# Editing an antibody Fv against a Coxiella burnetii DUF1601 protein

The target is a DUF1601 domain-containing protein from Coxiella burnetii, possibly a single domain of it: MGFNIFLIPIQCAIAKNVERLNPQGIANTLWTLATMNVRRRELEVQGLSDRLLDAVYYNAEQFNSQDIANTLWALAAMGMRWRELEEQGLSDRLLPRLKFF

The starting binder is an antibody Fv: VH: EVQLVQSGAEVKKPGESLKISCKASGYSFTLYRIGWVRQMPGKGLEWMGIITIRNSDTRYSPSFQGQVTISADKSISTAYLQWSSLKASDTAMYYCARARISSYALAYWGQGTLVTVSS VL: DIQMTQSPSSLSASVGDRVTITCQASQDIFIYLNWYQQKPGKAPKLLIYDADSLQTGVPSRFSGSGSGTDFTLTISSLQPEDIATYYCQQGFPTSPSTFGQGTKVEIK

Numbering is sequential along each chain. Binder residues carry the prefix VH or VL, and all others belong to the target. Every structure and binding outcome here comes from computation, and none has been measured.

The site is mostly helical and mixes charged and nonpolar surface. Target Glu19 and Asp54 pair with VH arginines, while target Lys16 and Arg51 pair with VL aspartates. Target Tyr57 and Tyr58 lie against VH Leu31, and target Gln46 and Gly47 meet the VL loops. Each step edits the best design so far, the incumbent, and is judged against it.

## Step 1: VH S103Q + VL S53D

This pair is predicted to stabilize the complex and becomes the incumbent. In CDR-H3, VH Ser103 only grazes target Asp54, whereas the longer glutamine hydrogen-bonds to Glu19 and rests against Arg51. In CDR-L2, VL Ser53 has no lasting partner, but aspartate forms a salt bridge with target Lys16. Both edits supply complementary polar groups, and either could account for the gain.

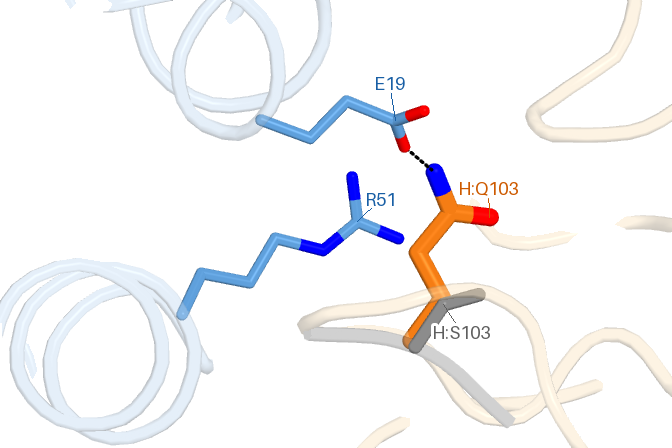
VH S103Q with target Glu19 and Arg51, showing the old side chain in gray, the new one in orange and target residues in blue. The close-ups each come from a single predicted structure, whose polar contacts are dashed; the text counts only contacts that most of the models share.

## Step 2: VH S102F

The modelled interface improves, and the edit is kept. VH Ser102 hydrogen-bonds with target Arg51. Phenylalanine gives up that bonding but spreads across Val18, Glu19, Arg51, Asp54, Ala55 and Tyr58, probably filling a hollow between helices that serine leaves open. Even charged side chains offer carbon stems for a ring to lie against. Nearby, VH Arg33 and VH Tyr104 pick up target Asp50.

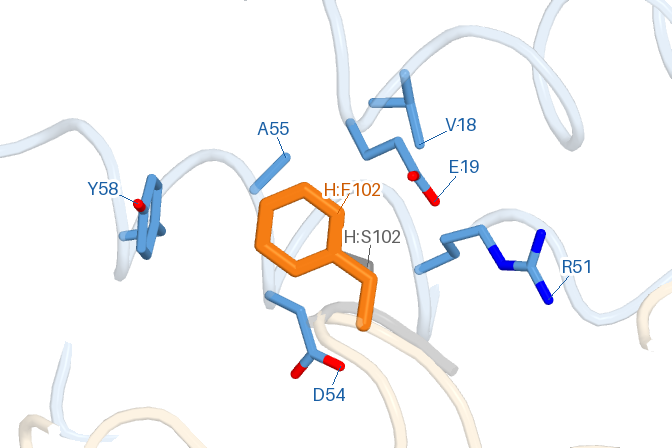
VH S102F among target Val18, Glu19, Arg51, Asp54, Ala55 and Tyr58.

## Step 3: VH N55S + VH Q103Y

These edits are predicted to destabilize the complex severely, so the incumbent stays. VH Asn55, in CDR-H2, hydrogen-bonds to the backbone of target Glu87, while serine simply touches Gln88. VH Tyr103 still lies against target Arg51 but lacks glutamine's bond to Glu19, and VH Arg33 and VL Pro93 let go of target Asp50. Lost hydrogen bonds or the ring's bulk could be responsible.

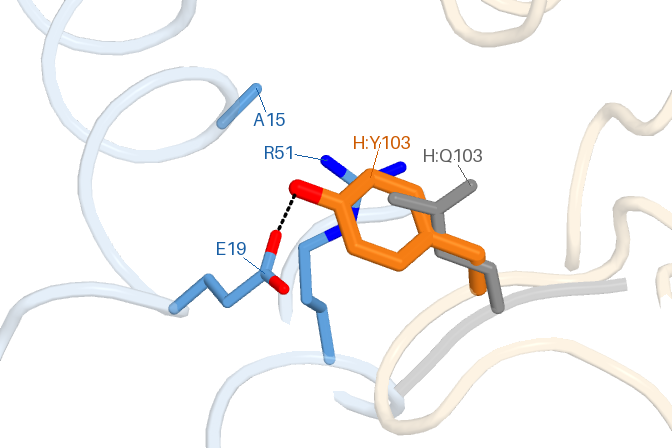
VH Q103Y beside target Ala15, Glu19 and Arg51.

## Step 4: VH Y104F + VL F92M

Predicted stability is about the same, and neither edit is kept. Without its hydroxyl, VH residue 104 loses its hydrogen bond and packing with target Asp50. In CDR-L3, VL Phe92 rests on target Gln46, whereas methionine only brushes Val45. Other VL residues find new contacts with target Ile8, Cys12 and Glu44, which may offset the losses.

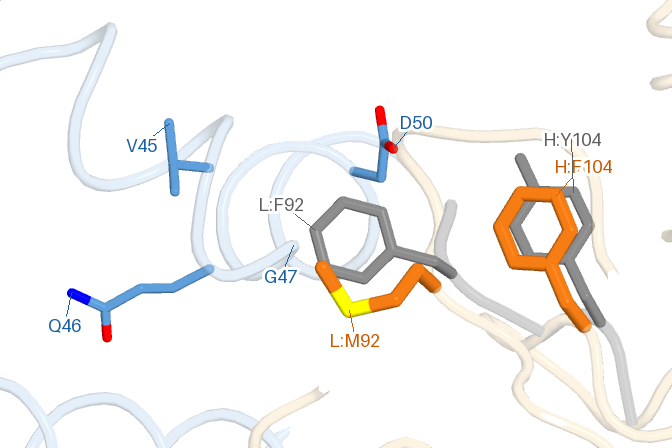
VL F92M and VH Y104F with target Val45, Gln46, Gly47 and Asp50.

## Step 5: VH R100S + VL I31F

The modelled interface deteriorates, and the pair is dropped. Serine removes the salt bridge from VH Arg100 to target Glu19, and VH Ile101 also loses touch with that glutamate. In CDR-L1, VL Phe31 extends isoleucine's contact with target Lys16 to Cys12, Ala15 and Arg51, while VL Tyr49 gains a hydrogen bond to Glu19. One reading is that these additions cannot replace the charge pair, though the new ring may carry its own cost.

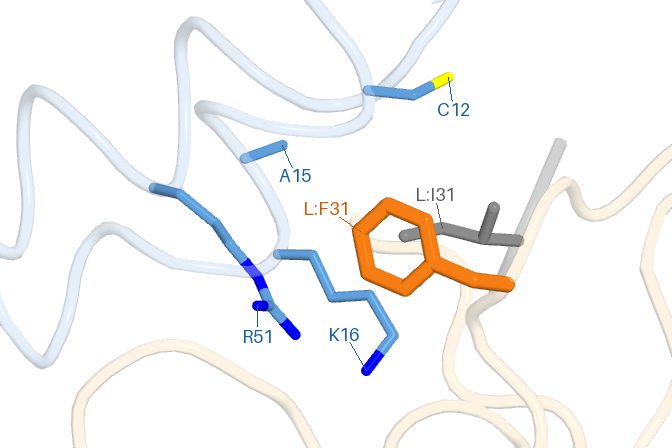
VL I31F with target Cys12, Ala15, Lys16 and Arg51.

## Step 6: VH N55L

This edit leaves the modelled interface essentially level, and the incumbent stands. Leucine trades the hydrogen bond to target Glu87 for packing against Gln88, so that bond appears replaceable. This shifts suspicion in step 3 toward VH Q103Y, although serine need not behave like leucine.

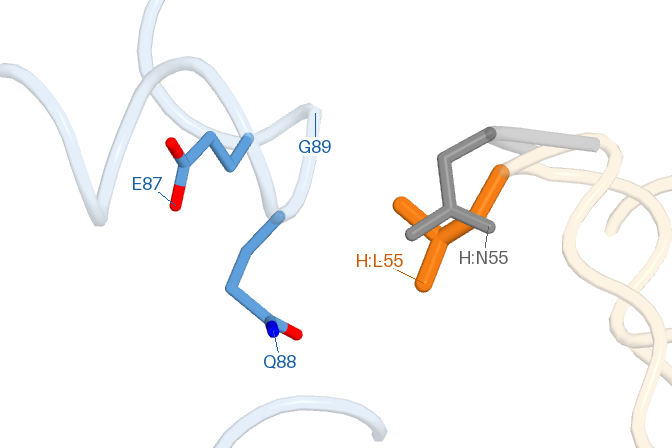
VH N55L near target Glu87, Gln88 and Gly89.

## Step 7: VH I101K

No real change in stability is predicted, so VH Ile101 remains. Both side chains lie against target Glu19 and Tyr58. Lysine makes no salt bridge despite the nearby acid, and its carbon chain probably just stands in for isoleucine.

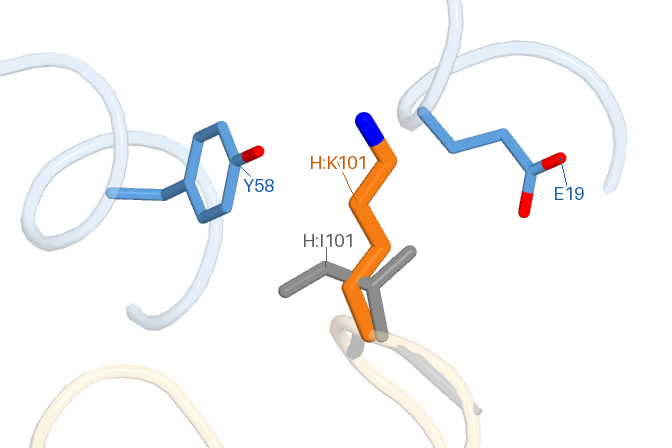
VH I101K against target Glu19 and Tyr58.

## Step 8: VH N55V + VL D50E

The modelled interface deteriorates sharply, and both edits are discarded. VH Val55 swaps the Glu87 bond for contact with Gln88, as leucine does. VL Glu50 preserves aspartate's backbone hydrogen bond to target Lys16 and its salt bridge to Arg51. These direct contacts do not explain so large a loss. The longer acid may disturb its neighbours, since VH Gln103 leaves Arg51 and contacts with target Asp50 also drop away, but valine's branching could matter too.

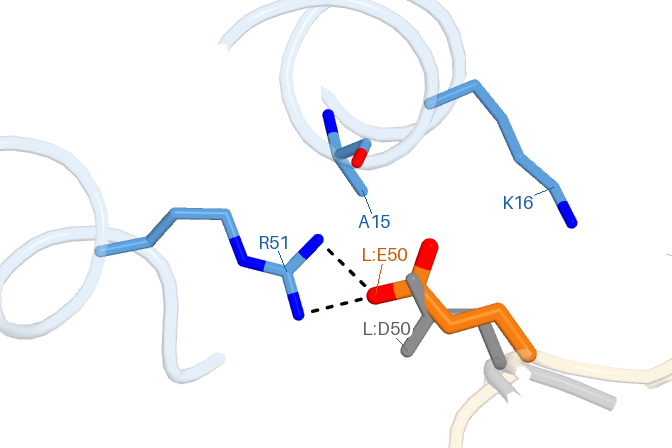
VL D50E with target Ala15, Lys16 and Arg51.

## Step 9: VH L31W + VL I31E

A large destabilization is predicted, and the incumbent holds. Beforehand, VH Leu31 in CDR-H1 sits on target Tyr57 and Tyr58, and VL Ile31 on Lys16. The variant cannot be placed reliably, so its contacts are unknown. Tryptophan may be too large, or glutamate may be unwelcome on an already acidic VL surface.

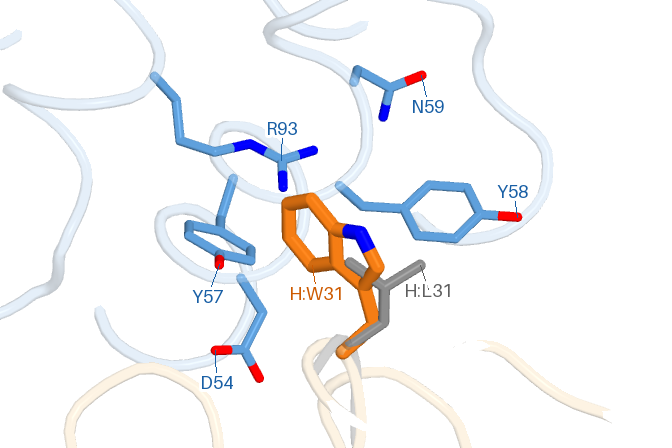
VH L31W, laid onto the earlier design's pose, with target Asp54, Tyr57, Tyr58, Asn59 and Arg93.

## Step 10: VH Q103S + VL D50N

The pair is predicted to destabilize the complex greatly and is rejected. It removes the glutamine that reaches target Glu19 and Arg51, and neutralizes the aspartate paired with Arg51. No dependable binding geometry emerges. Withdrawing support from the same arginine on both chains is a plausible cause.

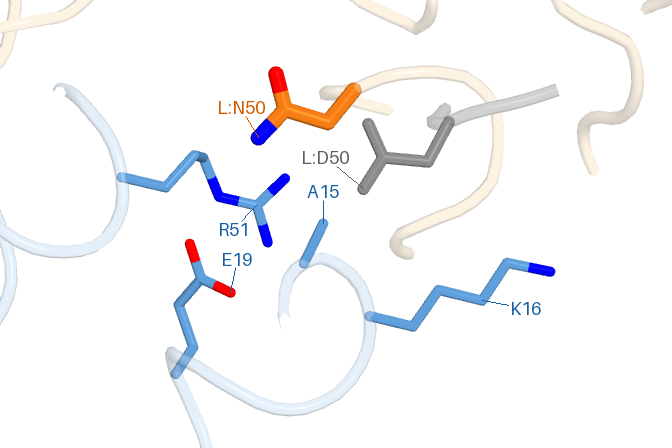
VL D50N with target Ala15, Lys16, Glu19 and Arg51.

## Step 11: VH R33H + VL Y32L

Here the modelled interface deteriorates badly, leaving the incumbent in place. VH Arg33 forms salt bridges with target Asp50 and Asp54. VL Tyr32 hydrogen-bonds to the Gln46 backbone and lies against Gln46, Gly47 and Arg51. The variant's placement is uncertain, but a shorter, mostly neutral histidine and a leucine with no hydroxyl seem poorly equipped for those roles.

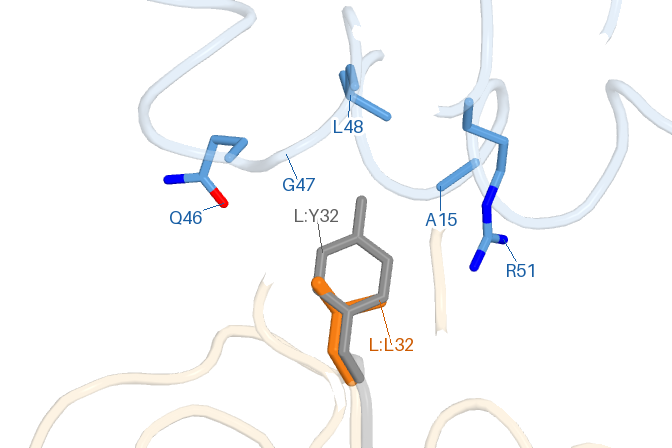
VL Y32L, laid onto the earlier design's pose, with target Ala15, Gln46, Gly47, Leu48 and Arg51.

## Step 12: VL D53E

Predicted stability hardly moves, and VL Asp53 stays. Either acid pairs with target Lys16, suggesting that length matters little here. The salt bridge from VH Arg33 to target Asp50 disappears without evident cost, so its loss alone is a poor explanation for earlier setbacks.

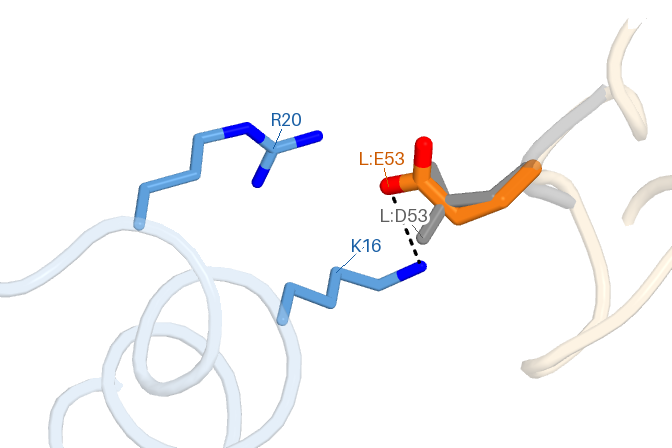
VL D53E near target Lys16 and Arg20.

## Step 13: VH L31G + VH F102R

Together these are predicted to destabilize the complex heavily, and neither is carried forward. Glycine removes the side chain covering target Tyr57 and Tyr58, while arginine puts a charge where phenylalanine meets Val18, Ala55 and Arg51. With no trustworthy structure for the variant, lost packing and repulsion from Arg51 remain conjectures.

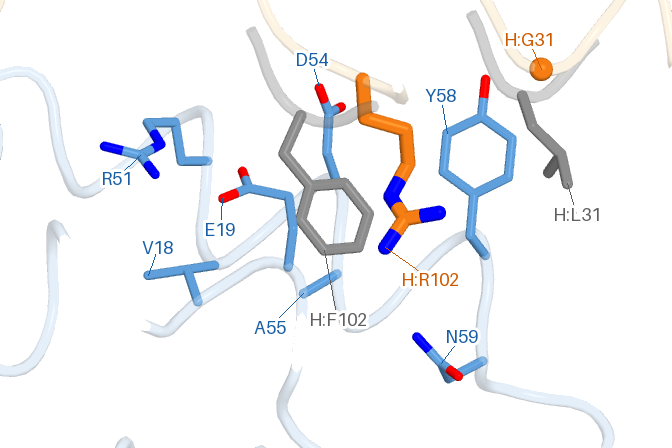
VH F102R and VH L31G with target Val18, Glu19, Arg51, Asp54, Ala55, Tyr58 and Asn59.

## Step 14: VH L31F + VL P93V

The modelled interface improves, giving a new incumbent. VH Phe31 keeps leucine's contacts with target Tyr57 and Tyr58 and also reaches Arg93, while neighbouring VH Thr30 gains a hydrogen bond to Tyr57. VL Val93 retains proline's contact with target Gly47 but not with Asp50. A ring against the tyrosines is an appealing explanation, though valine may contribute.

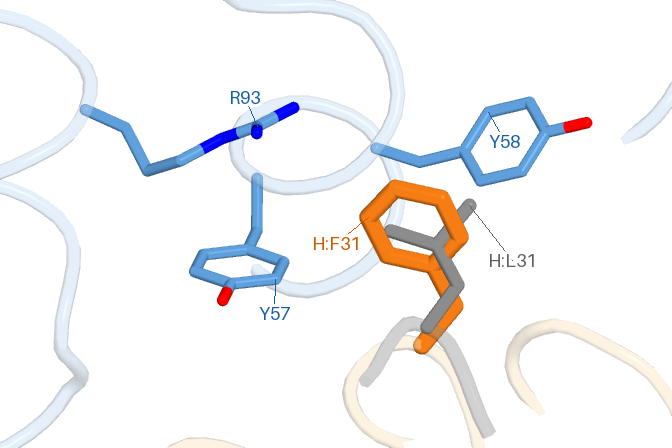
VH L31F with target Tyr57, Tyr58 and Arg93.

## Step 15: VH F31G

Glycine is predicted to destabilize the complex, so phenylalanine is retained. Packing against target Tyr57, Tyr58 and Arg93 dwindles to a glancing contact with Tyr58. Because this edit comes alone, it supports a real role for the side chain, although glycine's flexibility may add to the loss.

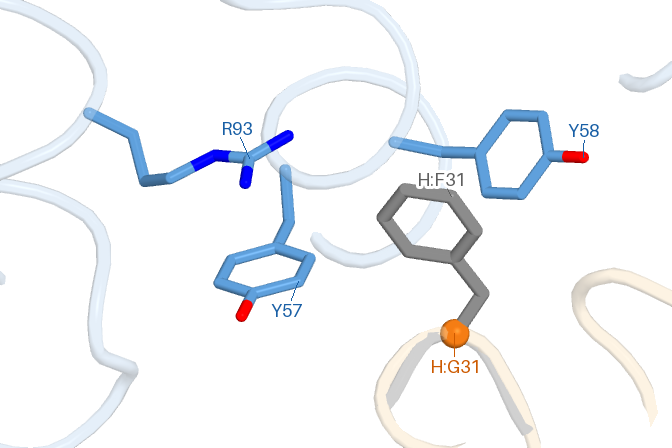
VH F31G with target Tyr57, Tyr58 and Arg93.

## Step 16: VH Y104H + VL F92P

This combination is predicted to stabilize the complex and takes over as incumbent. VH His104 keeps tyrosine's hydrogen bond to target Asp50 and adds packing against it. VL Pro92 gives up phenylalanine's contacts with target Val45 and Gln46, yet VL Tyr32 gains a hydrogen bond to the Gly47 backbone. Histidine may fit more snugly, or proline may shape CDR-L3 so that VL Tyr32 settles better.

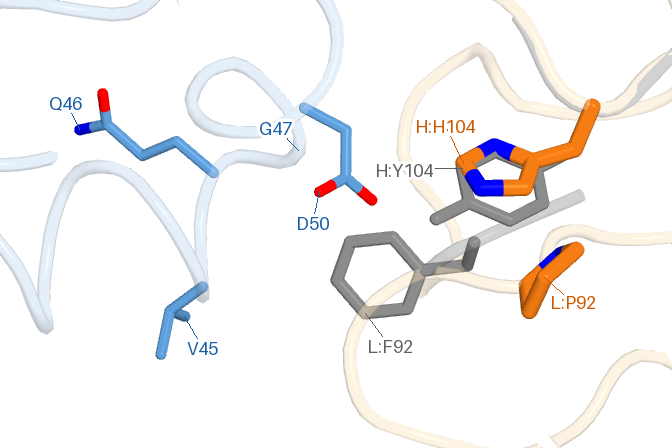
VH Y104H and VL F92P with target Val45, Gln46, Gly47 and Asp50.

## The final design

The step 16 incumbent is the best overall: VH: EVQLVQSGAEVKKPGESLKISCKASGYSFTFYRIGWVRQMPGKGLEWMGIITIRNSDTRYSPSFQGQVTISADKSISTAYLQWSSLKASDTAMYYCARARIFQHALAYWGQGTLVTVSS VL: DIQMTQSPSSLSASVGDRVTITCQASQDIFIYLNWYQQKPGKAPKLLIYDADDLQTGVPSRFSGSGSGTDFTLTISSLQPEDIATYYCQQGPVTSPSTFGQGTKVEIK

It carries VH L31F + S102F + S103Q + Y104H and VL S53D + F92P + P93V. Its interface is modelled with confidence and is predicted to be far better than the starting one.

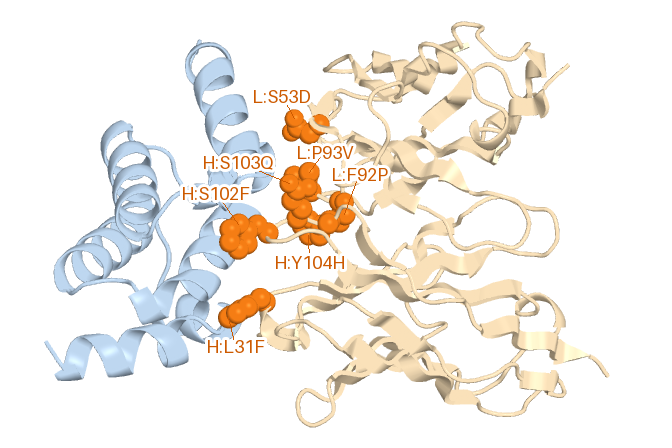
The whole final complex, with the target in pale blue, the binder in pale orange and side chains that differ from the start as orange spheres.

## What this target wants from a binder

The predictions favor aromatic packing around target Tyr58. The clearest evidence is for VH Phe102, which also covers Val18 and Ala55, and for VH Phe31, which also covers Tyr57.

Around that patch they favor matched charges. VH Arg33 and VH Arg54 meet target Asp54, VH Arg59 meets Asp50, and VH Arg100 meets Glu19. VL Asp50 meets target Arg51, while VL Asp52 and either acid at VL 53 meet Lys16. Hydrogen-bonding rings complete the site, with VL Tyr32 on the backbone of target Gln46 and Gly47, and VH His104 on target Asp50. VH Gln103 rests on Arg51, though its earlier bond to Glu19 is absent from the final model.

There appears to be latitude for leucine at VH 55 and lysine at VH 101, and VL 92 need not touch the target. The predictions disfavor glycine at VH 31. On weaker evidence from paired edits, they also argue against removing the charges at VH 33, VH 100 or VL 50, lengthening VL Asp50, replacing VL Tyr32 with leucine, adding charge at VH 102 or VL 31, and placing tryptophan at VH 31 or tyrosine at VH 103.